# Substitutions in a nanobody modelled against a RimI-like acetylase

The starting design is a 126-residue nanobody placed against a ribosomal protein S18 acetylase RimI-like enzyme from Actinomycetes, on a surface of strands and adjoining loops. All structures and effects on binding described here come from computation, not experiment.

Target sequence: MELQYVLDGETEFMLLEPGERESDLEPLKVRLAACVEGRDLSYLVVALDGPAAVGYVEVSVLPYARARRTGHVVAGVRAGYGGRGLGEALMREAVREAQARGMRRLELTVMEHNRRALALYLKCGFQVEGLRRAALEVQGHRIDQYYMGLLLD

Starting nanobody: QVQLVESGGGLVQAGGSLRLSCAASGRSLGLIVAGWFRQAPGKEREIVGAINLVQGITYYADSVRGRVTISRDYAQNTVYLQMNSLKPEDTAVYYCAARFRARGYLNVDEELFKYWGQGTQVTVSS

Here is the predicted structure of the unmutated complex.
Amino acid sequence: MELQYVLDGETEFMLLEPGERESDLEPLKVRLAACVEGRDLSYLVVALDGPAAVGYVEVSVLPYARARRTGHVVAGVRAGYGGRGLGEALMREAVREAQARGMRRLELTVMEHNRRALALYLKCGFQVEGLRRAALEVQGHRIDQYYMGLLLD
Amino acid sequence: QVQLVESGGGLVQAGGSLRLSCAASGRSLGLIVAGWFRQAPGKEREIVGAINLVQGITYYADSVRGRVTISRDYAQNTVYLQMNSLKPEDTAVYYCAARFRARGYLNVDEELFKYWGQGTQVTVSS
Repeated sequence: MELQYVLDGETEFMLLEPGERESDLEPLKVRLAACVEGRDLSYLVVALDGPAAVGYVEVSVLPYARARRTGHVVAGVRAGYGGRGLGEALMREAVREAQARGMRRLELTVMEHNRRALALYLKCGFQVEGLRRAALEVQGHRIDQYYMGLLLD
Repeated sequence: QVQLVESGGGLVQAGGSLRLSCAASGRSLGLIVAGWFRQAPGKEREIVGAINLVQGITYYADSVRGRVTISRDYAQNTVYLQMNSLKPEDTAVYYCAARFRARGYLNVDEELFKYWGQGTQVTVSS
């Protein structure tokens, strides 16, 4: 398991109430919420089961004019909540928000062995744009990653 | 506002164990990352460990690796730090910290943690 470090500027947290676009995930009732931070163009879509986050999609956007229309996606779903359409609901909401913001592209990396995540991203319209050979090293094993992109126009 | 309250600190003999708790309240719904930090007298605050509350990915600092475990009680919105085989060097004020943003899968940069508890004292006697 690899640790990631992300450095961001000043942030202001705001929780939106997207309940009217609610996911009626049967048999699971969850509420989607969006989080927007101050000058940071990045946002988070989170799925809540009561008080707990059970899934998320975060779109990180660099503040430079040349990069502000491209988002980098990180997503996660809690064990036991997979296979129920939650990942798809989260991703589609994140894509819809990106479109509303005038973004032109989303991109991500996924380990080559992560077939569930890969299948989800393909289903959501991402396309493989390359194989990043030996992109990670985990416990002495070198892991390839797919680089994937989704164009929003 | 998110409010974090630590508990479970106290005095323990070297070689002993303690479990610290961090309860979240207020606008605490949907926290994605929680972490434990500590500050010994005259030293800078340092990471002990962190957890991505959604995926369960954990990080532990080398100084405590193998002796601590971070866990979460989903029903009670509480995060725990189990510390075993305690040493006098573990004496410090322990702080719970949290944030809503993932910032990758598990980024432990202290500056990314927006909400902090008041701290709980842990004292390990020889």

Numbering is sequential along each chain, without an antibody scheme. Residues belong to the binder unless marked as the target's.

CDR1 rests against target Pro51. In CDR2, Asn52 and Gln55 hydrogen-bond to target Tyr56, while Val54 packs beside it. CDR3 directs Arg101 and Arg103 toward acidic target residues Glu37, Asp40 and Glu58. Each candidate is made from, and compared with, the best design so far.

## Gln55Val

Predicted affinity falls sharply. Gln55 in CDR2 hydrogen-bonds to target Tyr56 and lies against target Gly76. Valine is too short and nonpolar to reproduce that arrangement, which may be why the candidate cannot be placed reliably.

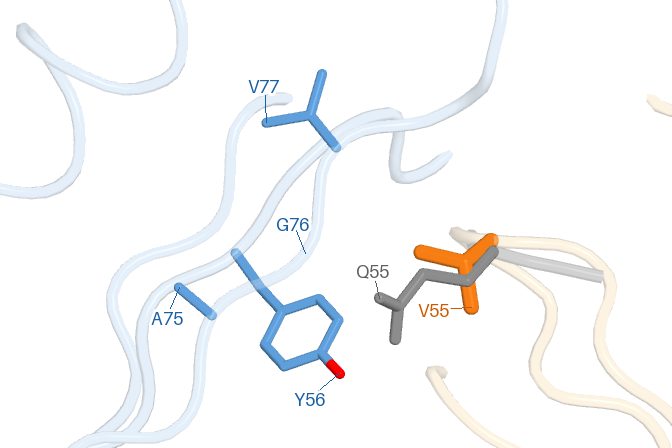
Gln55Val overlaid on the earlier pose near target Tyr56 and Gly76, with the old side chain gray, the new one orange and target residues blue. The close-ups each come from a single predicted structure, whose polar contacts are dashed; some don't hold up in repeat predictions, and the text doesn't count them.

## Phe100Val

This CDR3 substitution is predicted to be advantageous and is carried forward. Phe100 packs against target Phe13, whereas valine only grazes target Cys35 and Leu44. The binder repositions, bringing Ile32 onto target Leu44 and breaking the Leu53 backbone hydrogen bond to target Arg78. The smaller side chain may help by permitting this new seating.

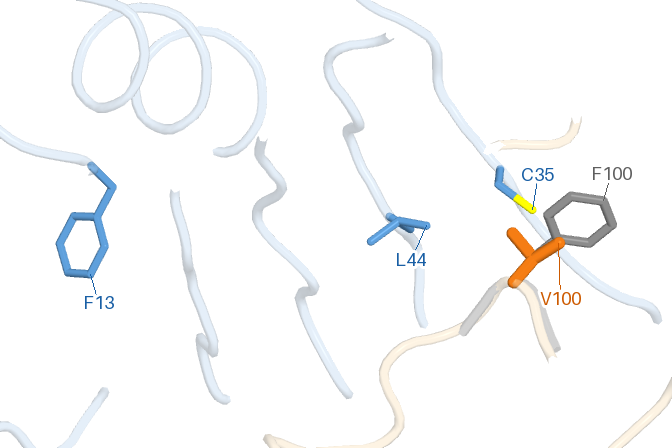
Phe100Val with target Phe13, Cys35 and Leu44.

## Gln55Ile

The candidate is far inferior by the score. Gln55 now packs on target Tyr56 and Gly76 while keeping its hydrogen bond to the tyrosine. Isoleucine, like valine, gives no dependable pose, suggesting that a branched hydrocarbon cannot replace the amide.

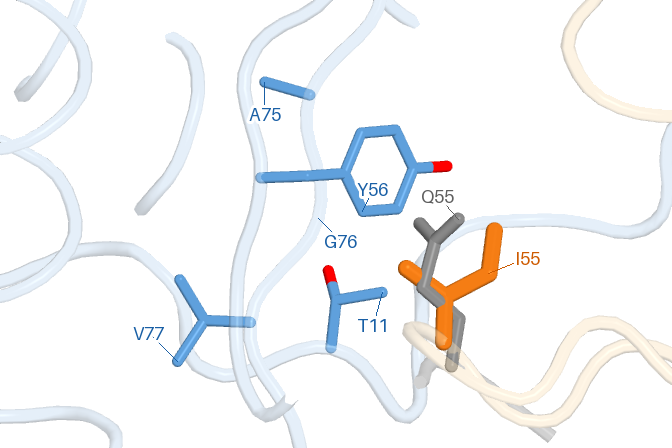
Gln55Ile overlaid on the earlier pose near target Tyr56 and Gly76.

## Leu31Asn

Predicted binding is much weaker, and the model finds no trustworthy placement. Leu31 in CDR1 only brushes target Pro51 and Ala53, too little to explain the loss. Its hydrophobic side chain may instead support the loop's shape.

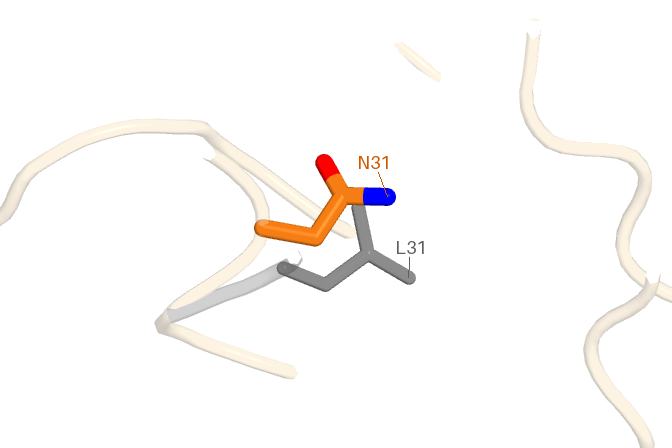
Leu31Asn overlaid on the earlier pose, with no target residue near enough to draw.

## Arg101Asn

This substitution is computed to be strongly unfavorable. Arg101 in CDR3 forms salt bridges with target Glu37 and Glu58 and packs on target Leu44. Asparagine scarcely reaches Leu44 or Glu58, the binder moves, and Tyr105 loses its hydrogen bond to the target Ala75 backbone. A short polar side chain probably leaves this space underfilled.

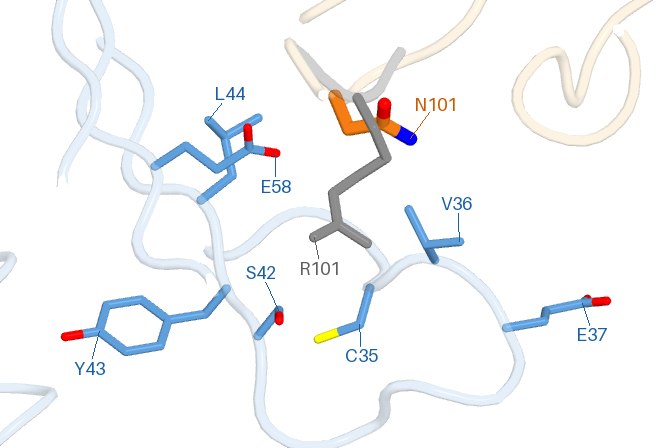
Arg101Asn with target Glu37, Leu44 and Glu58.

## Ser28Thr

Predicted affinity falls. Ser28 in CDR1 hydrogen-bonds to the target Gly50 backbone and lies against target Pro51; threonine keeps no lasting contact despite its hydroxyl. In the altered pose, Leu29 gains packing on target Cys35 and Leu48, and Leu53 regains its hydrogen bond. These apparently fail to offset Arg101 leaving target Leu44 and Tyr105 leaving target Val74 and Ala75.

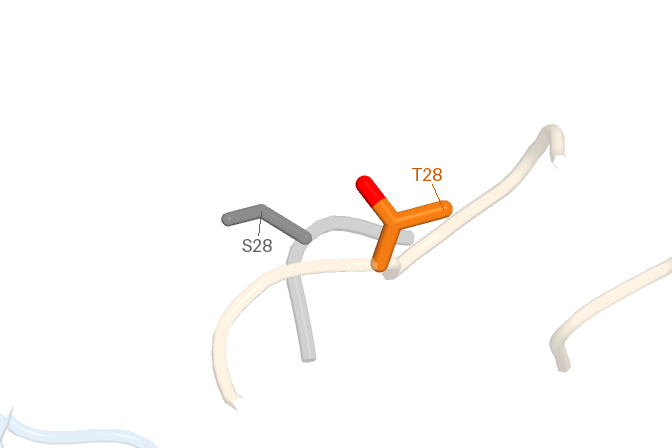
Ser28Thr, with the old binder overlaid on the new pose and no target residue near enough to draw.

## Arg101Phe

Predicted binding is stronger, and the substitution is retained. The arginine's salt bridges give way to ring packing against target Tyr5, Ala33, Ala34, Ser42, Tyr43, Leu44 and Glu58. As the binder resettles, Lys114 meets target Tyr5 and Leu53 bonds to target Arg78, though Tyr105 loses its hydrogen bond. Together with the asparagine result, this suggests that filling the partly hydrophobic site matters more than charge.

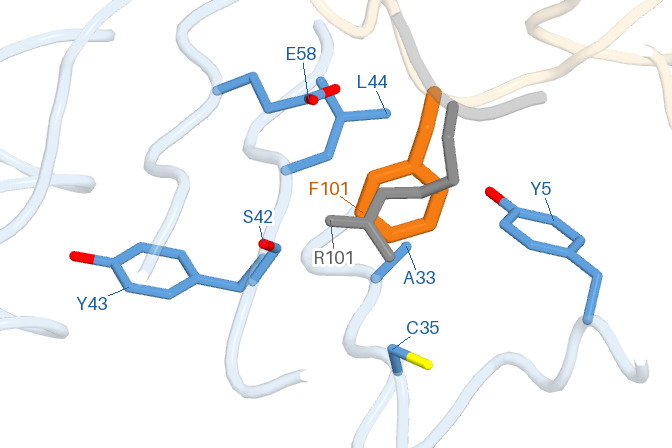
Arg101Phe with target Tyr5, Ala33, Tyr43, Leu44 and Glu58.

## Gly30Phe

The substitution is predicted to be damaging. Gly30 in CDR1 shares a backbone hydrogen bond with target Pro51. Phenylalanine instead contacts target Leu15, Arg31, Ala33 and Val46, and the pose changes. Phe101 leaves target Tyr5 and Ala34, and Lys114 also leaves Tyr5, so the added bulk seems to cost CDR3 packing.

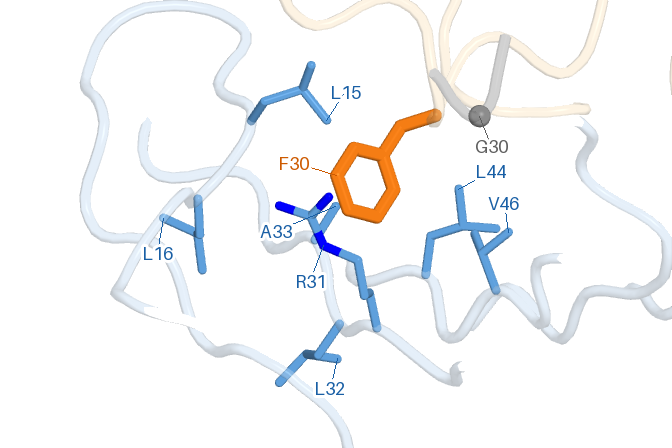
Gly30Phe with target Leu15, Arg31, Ala33 and Val46.

## Lys114His

This candidate is inferior by the score. Lys114 in CDR3 lies along target Leu3 and Tyr5, but the shorter histidine touches only Leu3. Phe101 also loses Tyr5 and Gly30 its hydrogen bond, losses that seem to outweigh new packing of framework Tyr74 on target Ala52.

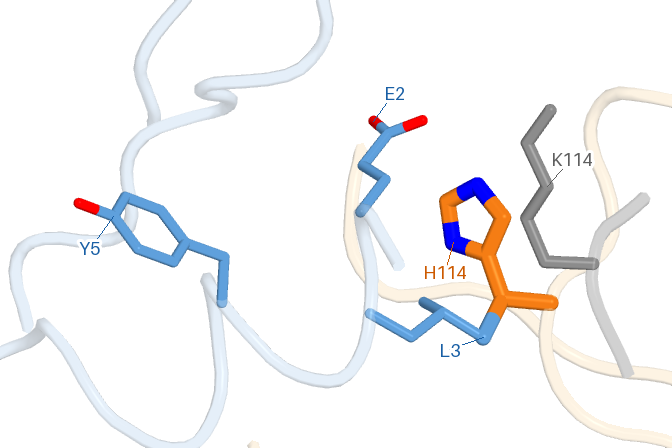
Lys114His with target Leu3 and Tyr5.

## Arg103Gly

Predicted affinity drops. Glycine preserves this CDR3 position's backbone hydrogen bond to target Glu58, but removes the salt bridge to target Asp40 and hydrogen bond to target Ser42, a likely cause. Phe101 also trades target Tyr5 and Ala34 for Val36, and Gly30 loses its hydrogen bond.

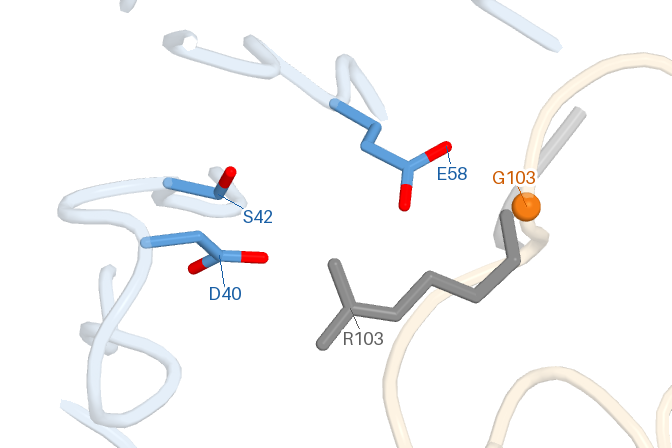
Arg103Gly with target Asp40, Ser42 and Glu58.

## Tyr115Glu

The change is computed to be highly unfavorable, leaving no credible pose. Tyr115, at the end of CDR3, has only glancing contact with target Tyr5, so direct interactions do not account for the outcome.

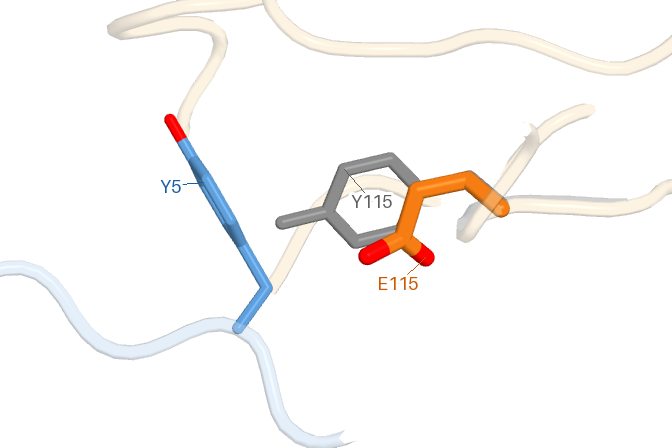
Tyr115Glu overlaid on the earlier pose beside target Tyr5.

## Tyr105Ile

Predicted binding weakens. The Tyr105 ring in CDR3 packs on target Val74, whereas isoleucine makes no persistent contact, perhaps for lack of reach. Lys114 exchanges its packing on target Tyr5 for a salt bridge with target Glu37.

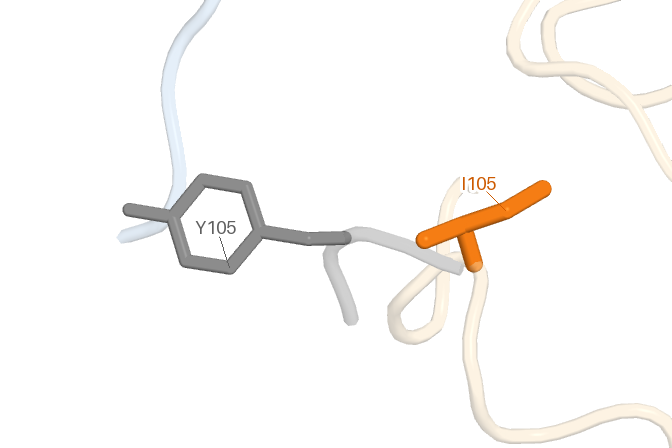
Tyr105Ile, with the old binder overlaid on the new pose and no target residue near enough to draw.

## Tyr115Arg

Predicted affinity falls steeply. Arginine replaces the marginal contact with target Tyr5 by a salt bridge to target Glu10. The binder shifts, losing the Gly30 and Asn52 hydrogen bonds and Phe101's packing on Tyr5. Since both charges fare badly here, the tyrosine may help organize CDR3.

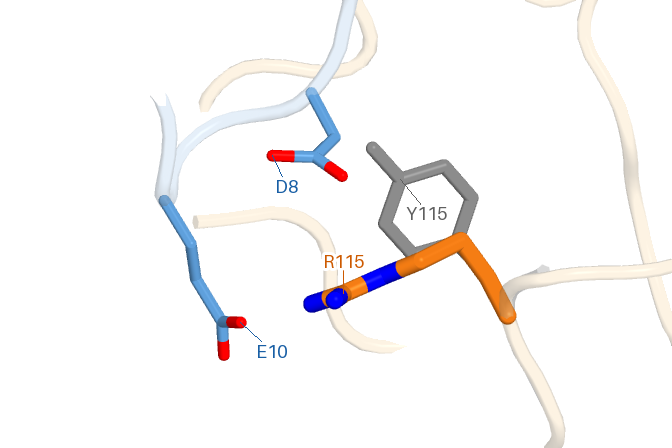
Tyr115Arg near target Asp8 and Glu10, with the old binder overlaid on the new pose.

## Ala102Pro

This CDR3 substitution is computed to be favorable and is kept. Alanine packs on target Tyr56 and makes a backbone hydrogen bond to target Glu58. Proline gives up that bond but packs against target Leu44, Tyr56 and Glu58. Phe101 trades target Tyr5, Ala34 and Glu58 for Val36 and Glu37, while Arg103 gains a salt bridge to Glu37. Broader packing and a stiffer loop plausibly both contribute.

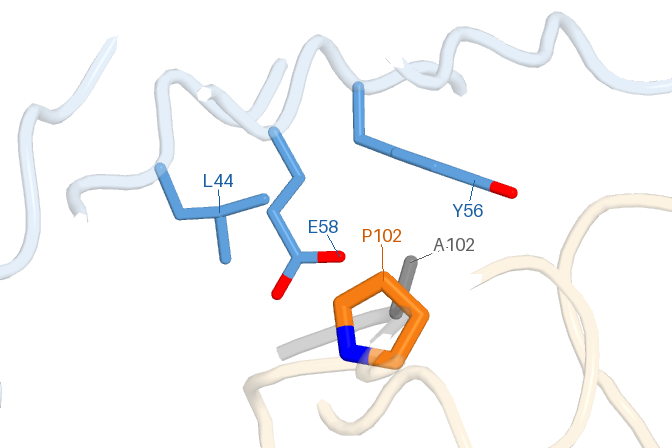
Ala102Pro with target Leu44, Tyr56 and Glu58.

## Arg103Gly in the Pro102 background

Predicted binding is again weaker. Glycine keeps the backbone bond to target Glu58 but forfeits salt bridges with target Glu37 and Asp40, while Phe101 regains contact with Glu58. The repeated result suggests that this acidic patch rewards a positive side chain.

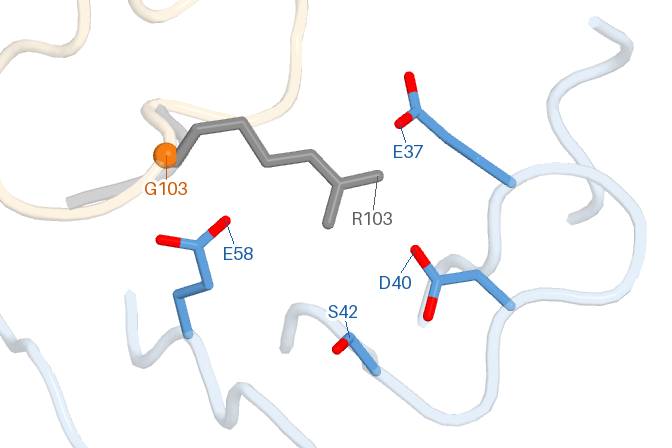
Arg103Gly with target Glu37, Asp40, Ser42 and Glu58.

## Gly104Leu

The substitution is predicted to be severely damaging. Gly104 in CDR3 hydrogen-bonds through its backbone to target Glu58; leucine merely skims target Glu58 and Val74. Although Phe101 gains Glu58, Ile32 loses packing on target Leu44 and Gln55 on target Tyr56. The loop may need glycine's small size or backbone freedom.

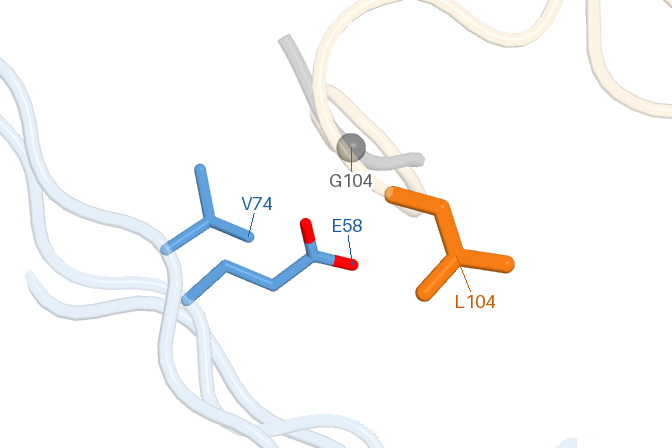
Gly104Leu with target Glu58 and Val74.

## Gly56Asp

This CDR2 substitution is predicted to be tolerated, with essentially no change, and is not adopted. Glycine has no stable target contact, whereas aspartate pairs with target Arg78. Binder Val54 also gains packing on target Val54, and Tyr74 on target Ala52. The cost of stripping water from the charges may cancel these gains.

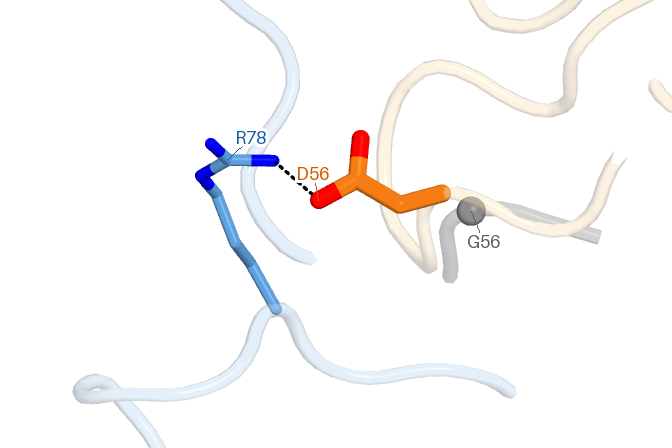
Gly56Asp with target Arg78.

## Gly30Arg

The candidate is inferior by the score. Gly30 now sits only loosely against target Leu48, Pro51 and Ala53. Arginine packs on Leu48 but brings its positive charge near target Arg31. Repulsion may contribute, although the phenylalanine result suggests that bulk itself is unwelcome.

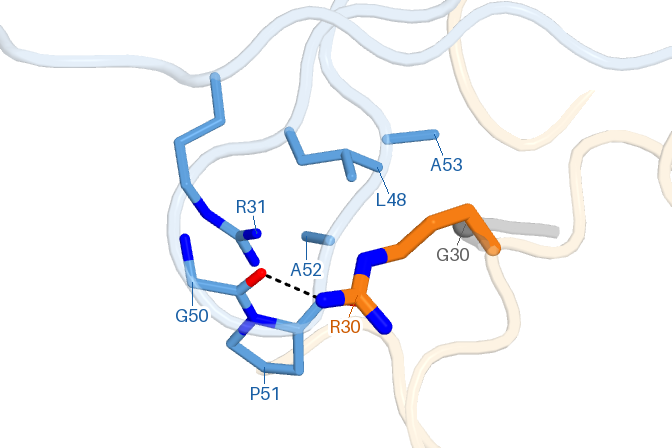
Gly30Arg with target Arg31, Leu48, Pro51 and Ala53.

## The final design

The best design overall is Phe100Val + Arg101Phe + Ala102Pro. Its predicted binding is far stronger than the starting design's, and its interface is modelled with confidence.

Final nanobody: QVQLVESGGGLVQAGGSLRLSCAASGRSLGLIVAGWFRQAPGKEREIVGAINLVQGITYYADSVRGRVTISRDYAQNTVYLQMNSLKPEDTAVYYCAARVFPRGYLNVDEELFKYWGQGTQVTVSS

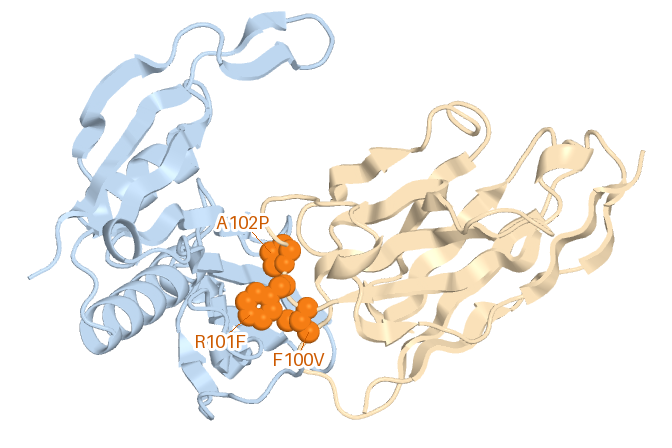
The final complex, with the target pale blue, the binder pale orange and the substituted side chains as orange spheres.

## What the predictions favor

The predictions favor nonpolar packing around target Leu44 and Tyr56, bordered by polar contacts. In CDR3, this means a compact Val100 against target Leu3, an aromatic Phe101 against target Leu3, Cys35, Val36, Glu37, Tyr43 and Leu44, and Pro102 spanning target Leu44 and Tyr56. Position 103 needs positive charge for target Glu37 and Asp40, position 104 glycine for its backbone bond to target Glu58, and position 105 tyrosine to reach target Val74. Ile32 and Val54 add hydrophobic contact around target Tyr56, while the amides of Asn52 and Gln55 hydrogen-bond to it.

The predictions argue against branched hydrophobic residues at 55, bulk at 30 or 104, a short polar residue at 101, and charge at 115. Ser28, Leu31 and Lys114 also outperform their tested replacements. A residue with little target contact is not necessarily free to change, and an added salt bridge does not by itself raise predicted affinity.